User: What chemical problem does this site on the bacterial outer-membrane lipoprotein LolB pose for a nanobody?

Target sequence: MRFLAAGTVALLFAACGAATEGIPPEALVVSARDAYVEARSVARSWDGAARLRYVEGEGVAATGVVAPEEGIWRFHYTALDRPQELVVEVSALETASAERPETSPPGYVIGDNALGASWIDSREVVEAIAAAGTAPAGPLSLLLVPTRPAQWVVRSAGDGRWRVHAETGELLSP

Starting nanobody: QVQLVESGGGLVQPGRSLRLSCAASGYSLRFSTMAWYRQAPGKQRELVASITSKGKTNYADSVKGRFTISRDNGKNTVYLQMNSLKPEDTAVYYCNVMSGFYWGQGTQVTVSS

Structure prediction before any mutation:
């Protein structure tokens, strides 16, 4: 289980908005797990029993992170007795949320499944893909879906397609 | 619910122009790479053009110089301007976002004398 990637924690603690004027853009990058810290806090304030159904990443670099104004993570939450989902959007610069009609990840029927705590970070996903032969080229689109087993589904604009076991990092058949 | 709705297709004579539109609802296109694909009868679907969130474009060789992709984030819409149309451009044209996770239903373009 790899929850500590080099450099990830350092990027989460940008000091303040005024102080970031001189910070290099590469210092403000956000992986799925970085974004999850923010999204979980927002979701728990919305409902203490919120359940994470699926995650989307868009504009994700080949390194597995989003940079300012380049991409975003979307976390889809539901809770018992709420008619709508909460979508939490986390970019490198801000977090926002909205209630919306419940959605499903495109191409997947997930029923009432929810994601647990044991999924690998987006950085690990792209590393697993690169280790298997072909390094992905950004920008990437990612889904984390609670299929059985849970999986990361990764696509590039150049028709690259990968599926990765969400807990082990093993590449699955496309 | 994410929906992509293409419009602007039709029957035109060779050498004429069409402008396709794809309007998104339930999904903000601001951070998206948006693309147009096409599929002619009996052929595989092919990428026609793409445009990144920062406006960088890419085109299939067969359409370079004739087609222009553009985006209007304020209207949550992507466009394909198709000039100098040829019979081989005949296909169903599909709008796509999130690298193939979200597709429109397509709009028919037929170029025939």
């Amino acid at each position: 289980m790899r929850f500590l990637a080099a450099g990830t924690v350092a990027l989460l603690f940008a000091a303040c908005g005024a102080a970031t004027e001189g910070i290099p853009p590469e210092a403000l990058v956000v992986s799925a797990r970085d974004a999850y810290v923010e999204a979980r806090s927002v979701a728990r304030s919305w409902d203490g029993a919120a359940r994470l159904r699926y995650v989307e990443g868009e504009g994700v670099a080949a390194t597995g992170v989003v940079a300012p104004e380049e991409g975003i993570w979307r976390f889809h939450y539901t809770a018992l007795d709420r008619p709508q989902e909460l979508v939490v959007e986390v970019s490198a610069l801000e977090t926002a949320s909205a209630e919306r009609p419940e959605t499903s990840p495109p191409g997947y029927v997930i029923g009432d499944n929810a994601l647990g705590a044991s999924w690998i970070d987006s950085r690990e996903v792209v590393e697993a893909i690169a280790a298997a032969g072909t390094a992905p080229a950004g920008p990437l689109s990612l889904l984390l879906v609670p299929t059985r087993p849970a999986q990361w589904v990764v696509r590039s604009a150049g028709d690259g397609r990968w599926r990765v076991h969400a807990e082990t990092g093993e590449l699955l058949s496309p | 619910q994410v929906q992509l709705v293409e419009s602007g297709g039709g029957l035109v004579q060779p050498g004429r122009s069409l402008r396709l539109s794809c309007a998104a609802s339930g999904y903000s296109l601001r951070f998206s790479t948006m693309a147009w694909y096409r599929q002619a009868p009996g052929k595989q679907r092919e990428l026609v053009a793409s445009i990144t969130s920062k406006g960088k474009t890419n085109y299939a060789d067969s359409v370079k110089g004739r087609f222009t992709i553009s985006r209007d984030n304020g209207k949550n819409t992507v466009y394909l301007q198709m000039n100098s149309l040829k019979p081989e451009d005949t296909a169903v044209y599909y709008c796509n976002v999130m690298s193939g996770f979200y597709w429109g239903q397509g709009t028919q373009v037929t170029v025939s004398s």

Reply: The site mixes charged and greasy surfaces. Its strands present acidic E56 and E58, basic R74 and R155, and hydrophobic L143 and V153, while a loop adds acidic E69 and E70. A binder has to cover nonpolar patches without leaving buried charges unpaired. All structures and outcomes here are computed predictions, untested by experiment. Numbering is sequential along each chain, without an antibody scheme.

User: Each step changes the parent, the best nanobody so far. In CDR2, S53 only grazes target E69 and E70. Does S53→W enhance binding?

Reply: No, predicted binding is greatly diminished. The variant has no reliable pose, perhaps because tryptophan is too bulky beside this loop.

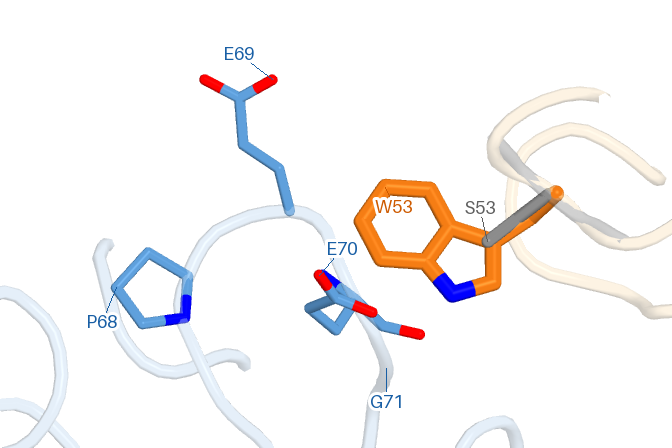
S53→W overlaid on the parent's pose near target E69 and E70, with the old side chain gray, the new one orange and target residues blue. The close-ups each come from a single predicted structure, whose polar contacts are dashed; the text goes by what most predictions agree on, which may be fewer bonds.

User: F31 in CDR1 rests against target E69, E70, G71 and I72. Does F31→Y undermine what the parent does well?

Reply: No, it is predicted to keep pace. Tyrosine trades the target's E70 for S91, while binder S53 gains hydrogen bonds to the backbone of E69 and E70. Either ring seems to suit this spot, and the parent keeps F31.

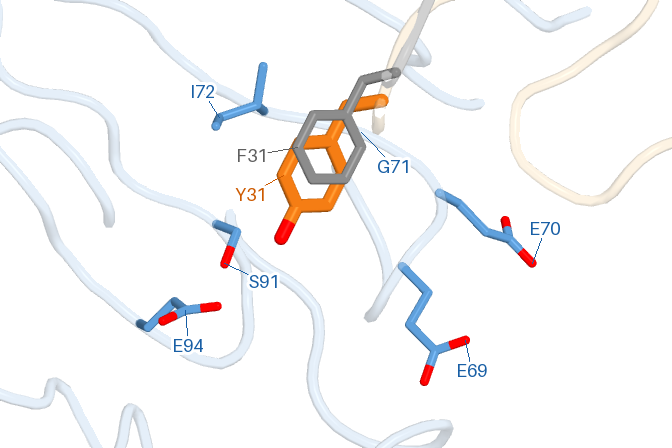
F31→Y beside target E69, E70, G71, I72 and S91.

User: S32 in CDR1 hydrogen-bonds to target E58. Does S32→R leave binding unchanged?

Reply: No, predicted binding drops sharply, with no dependable pose. Arginine could in principle pair with E58, but it may be too long for a space that fits serine, and target R74 is nearby.

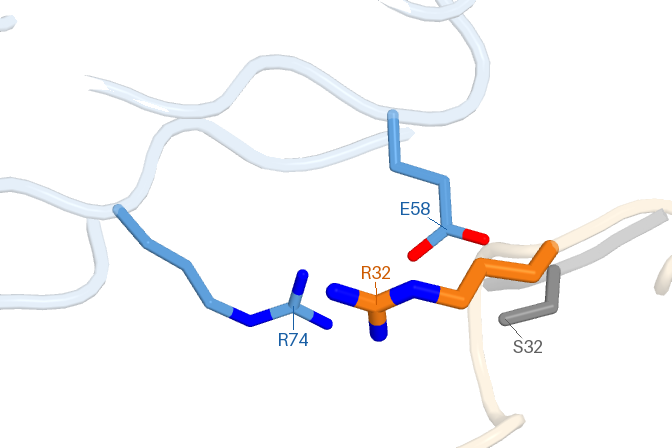
S32→R overlaid on the parent's pose near target E58 and R74.

User: M34 in CDR1 makes no lasting contact with LolB. Does M34→L give the target a stronger partner?

Reply: No, the prediction is a weaker one. Leucine makes no lasting contact either, so the interface offers no explanation. This position usually faces a nanobody's core, where branching might disturb support for the loop.

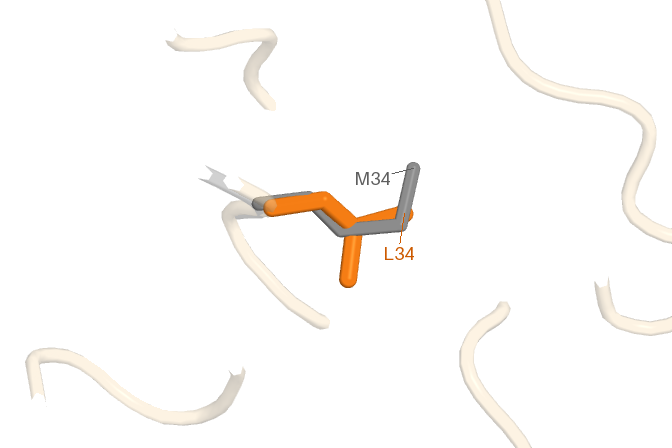
M34→L, with no target residue close enough to show.

User: S99 in CDR3 hydrogen-bonds to target S141 and touches R155. Is the S99→Y variant a stronger binder?

Reply: Yes, it is predicted to be stronger, and it becomes the parent. Tyrosine lies against target P139, L140, S141, R155, S156 and A157. It gives up the hydrogen bond to S141 but gains one to the P139 backbone and a backbone hydrogen bond with R155. The ring probably helps by covering surface beyond serine's reach, with its hydroxyl anchoring the far end.

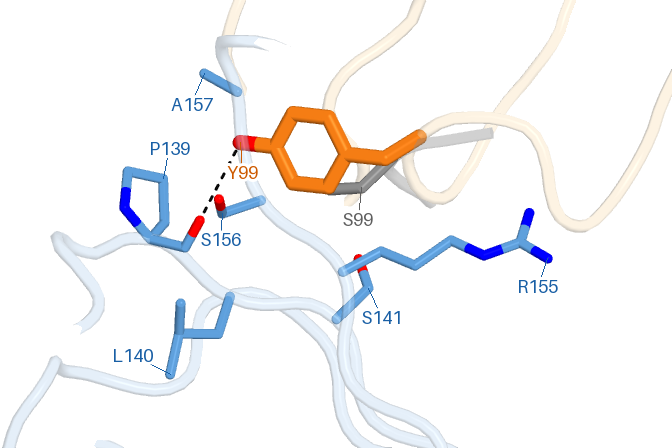
S99→Y among target P139, L140, S141, R155, S156 and A157.

User: Y27 in CDR1 hydrogen-bonds to target E58 and leans on R74. True or false: Y27→R binds about as well as the parent?

Reply: False; the variant is predicted to bind better and is carried forward. Arginine forms salt bridges with target E56 and E58 and still leans on R74. Pairing with the acids apparently outweighs the cost of bringing two positive charges close together.

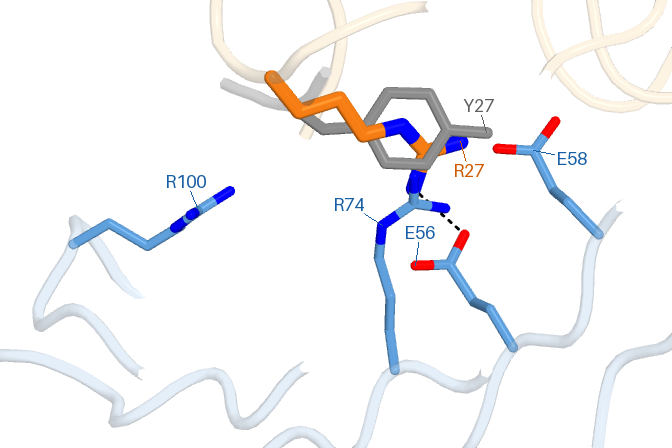
Y27→R near target E56, E58 and R74.

User: The backbone of G100 in CDR3 hydrogen-bonds to target R155. Is binding enhanced by G100→E?

Reply: No, it is heavily diminished in the prediction, and no convincing pose emerges. An acid near R155 looks attractive, but target E58 is also close. Glycine may also permit a backbone shape or close approach that glutamate cannot.

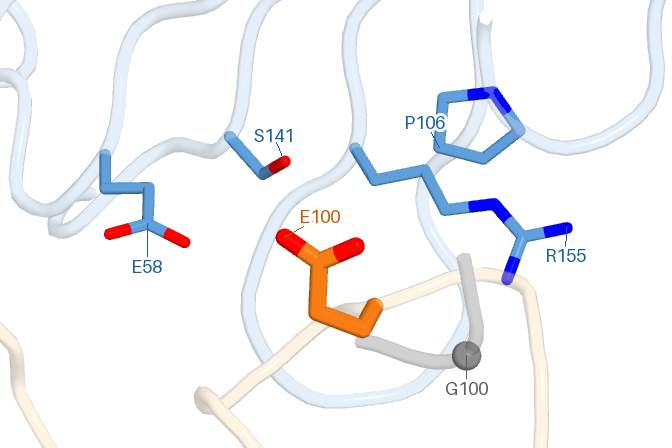
G100→E near target E58, S141 and R155.

User: M98 in CDR3 sits against target E58 and S141. Does M98→L undermine the parent's binding?

Reply: Yes, severely, according to the prediction, which finds no trustworthy pose. Both residues are hydrophobic, so shape is the likelier issue: slender, flexible methionine may fit against these strands where branched leucine cannot.

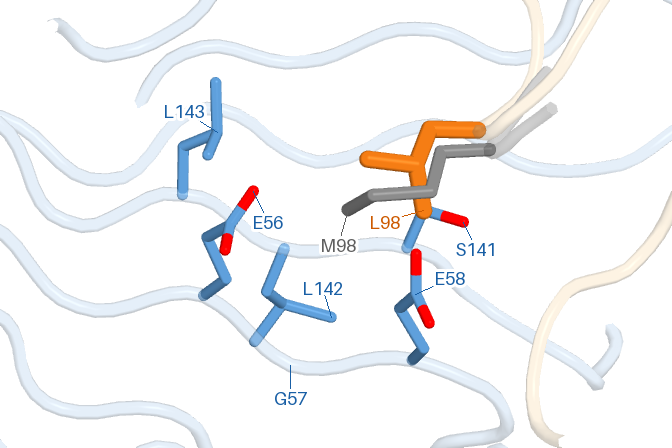
M98→L near target E56, E58, S141 and L143.

User: L29 in CDR1 has no persistent contact with the target. Does L29→I leave binding unchanged?

Reply: No, predicted binding goes up, and I29 joins the parent. Isoleucine has no persistent contact either, so the interface does not explain the gain. It may help position the loop carrying binder R27, F31 and S32.

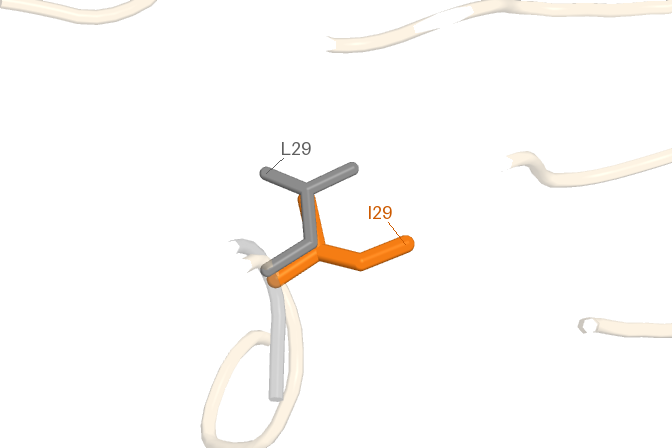
L29→I, with no target residue within drawing range.

User: K54 in CDR2 lies against target E70. Would K54→R give LolB a stronger partner?

Reply: No, a far weaker one is predicted. Arginine keeps that contact and adds a salt bridge to E70, so the contacts do not account for the loss. A new charge pair alone is evidently a poor guide to the outcome.

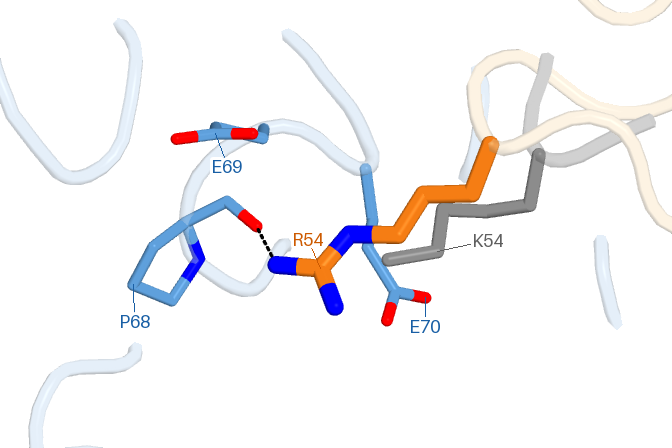
K54→R beside target P68, E69 and E70.

User: S32 still hydrogen-bonds to target E58, but the parent now carries R27, I29 and Y99. Is S32→R a stronger binder in this setting?

Reply: No, it is predicted to be much weaker, again without a dependable pose. The same result in two backgrounds supports the inference that this position lacks room for arginine.

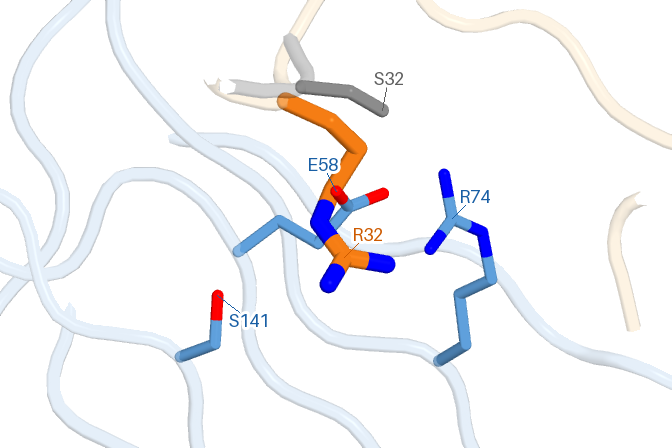
S32→R overlaid on the parent's pose near target E58, R74 and S141.

User: R30 in CDR1 makes no consistent target contact. True or false: R30→Y and the parent bind about equally?

Reply: True, they are predicted to bind about equally. Tyrosine adds a hydrogen bond to target E69, but an exposed bond may gain little over bonding with water. The parent keeps R30.

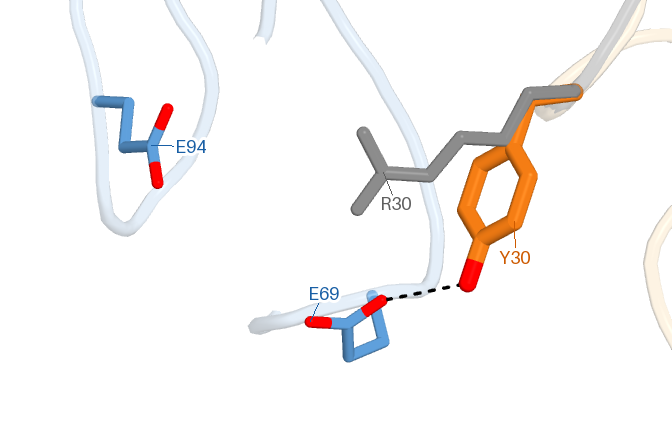
R30→Y near target E69 and E94.

User: F101 in CDR3 nestles among target P106, S141, L143, V153 and R155. Does F101→L enhance binding?

Reply: No, predicted binding falls steeply, and the pose becomes uncertain. Leucine is still greasy, but it probably cannot fill this largely nonpolar patch as a broad, flat ring does.

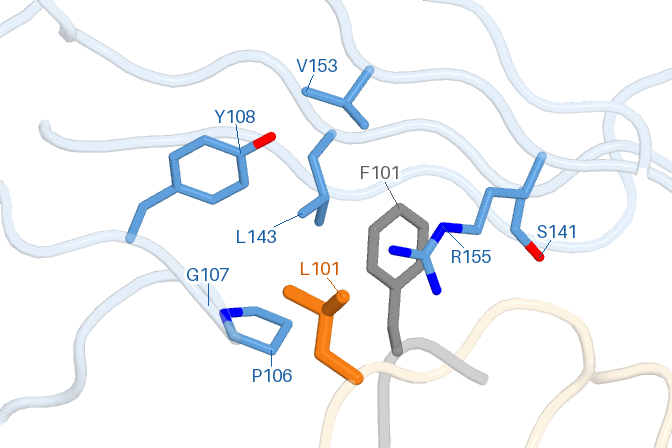
F101→L overlaid on the parent's pose among target P106, S141, L143, V153 and R155.

User: In the current parent, R27 forms a salt bridge with target E56 and lies against R74. Does the reversal R27→Y undermine binding?

Reply: Yes, a large loss is predicted, with no reliable pose. That fits a role for the salt bridge. Yet tyrosine supported a pose earlier, in a design differing only by having L29, so the size of the loss may depend on the surrounding loop or reflect uncertainty in the prediction.

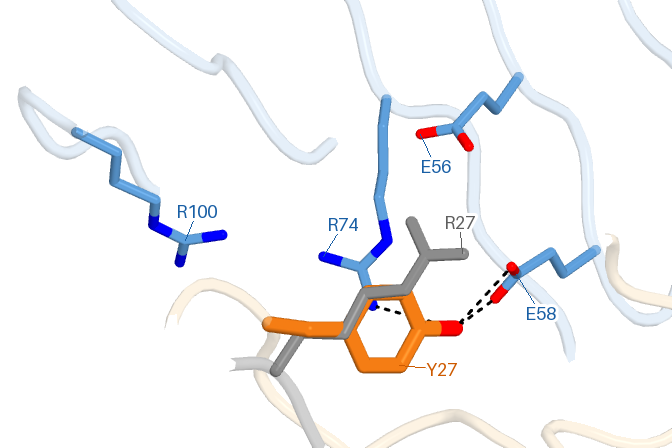
R27→Y near target E56, E58 and R74.

User: Y102 in CDR3 hydrogen-bonds to target E56 and rests on P106. Does Y102→T leave binding unchanged?

Reply: No, predicted binding goes far down, and no convincing pose remains. Threonine has a hydroxyl too, but it is probably too short to reach E56 while covering P106.

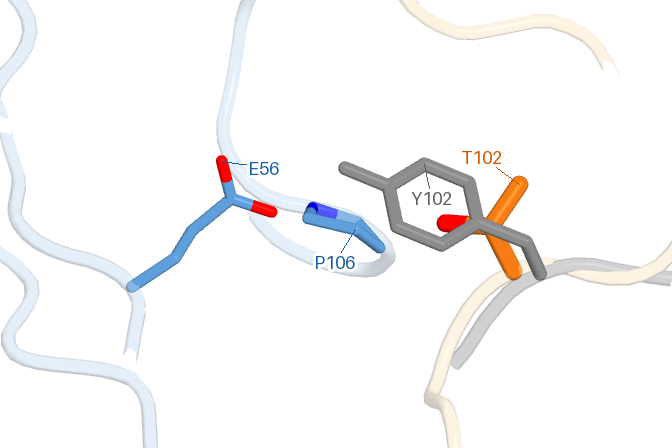
Y102→T near target E56 and P106.

User: Starting again from Y102, with its contacts to target E56 and P106, does Y102→W make a stronger partner?

Reply: No, the prediction is a much weaker one. Tryptophan still rests on P106 but loses the hydrogen bond to E56. Binder Y99 also loses its contact with target S141 and its backbone hydrogen bond to R155, suggesting that the larger ring shifts CDR3. Together with threonine, this implies that the position needs both tyrosine's shape and its well-placed hydroxyl.

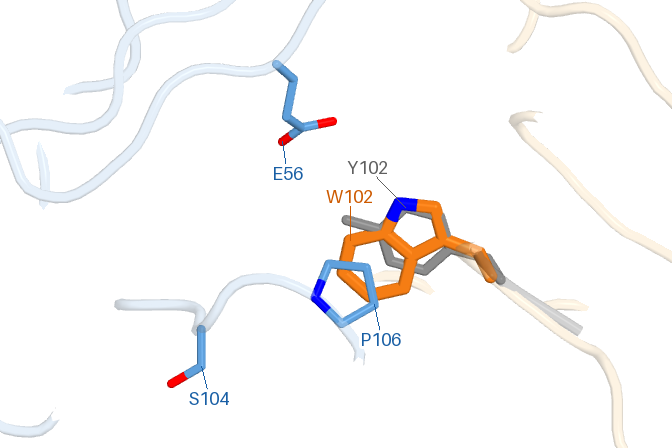
Y102→W near target E56, S104 and P106.

User: Which design comes out best, and what does this target want from a binder?

Reply: The best carries Y27→R/L29→I/S99→Y. It is predicted to bind far better than the starting nanobody, with a confidently modelled interface.

Final nanobody: QVQLVESGGGLVQPGRSLRLSCAASGRSIRFSTMAWYRQAPGKQRELVASITSKGKTNYADSVKGRFTISRDNGKNTVYLQMNSLKPEDTAVYYCNVMYGFYWGQGTQVTVSS

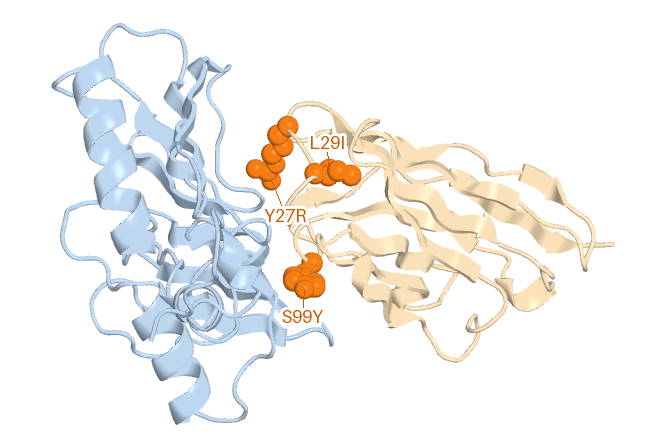
The final complex, with LolB pale blue, the nanobody pale orange and the substituted side chains as orange spheres.

The predictions favor a closely fitted CDR3 against the target's strands. That means flexible methionine at binder position 98, tyrosine at 99 spanning target P139 to A157 across the strands, and glycine at 100 beside R155. Phenylalanine at 101 covers the patch around L143 and V153, and tyrosine at 102 links E56 with P106.

In CDR1, they favor arginine at 27 for target E56, an aromatic ring at 31 against the loop around G71, and small, polar serine at 32 for E58. Away from direct contact, isoleucine is preferred at 29 and methionine at 34, while position 30 accepts arginine or tyrosine. In CDR2, serine at 53 and lysine at 54 are the better choices beside the acidic loop.

The predictions argue against added bulk at 32 and 53, charges placed at 32 or 100 simply because an opposite charge is nearby, and seemingly conservative swaps at 54, 98, 101 and 102.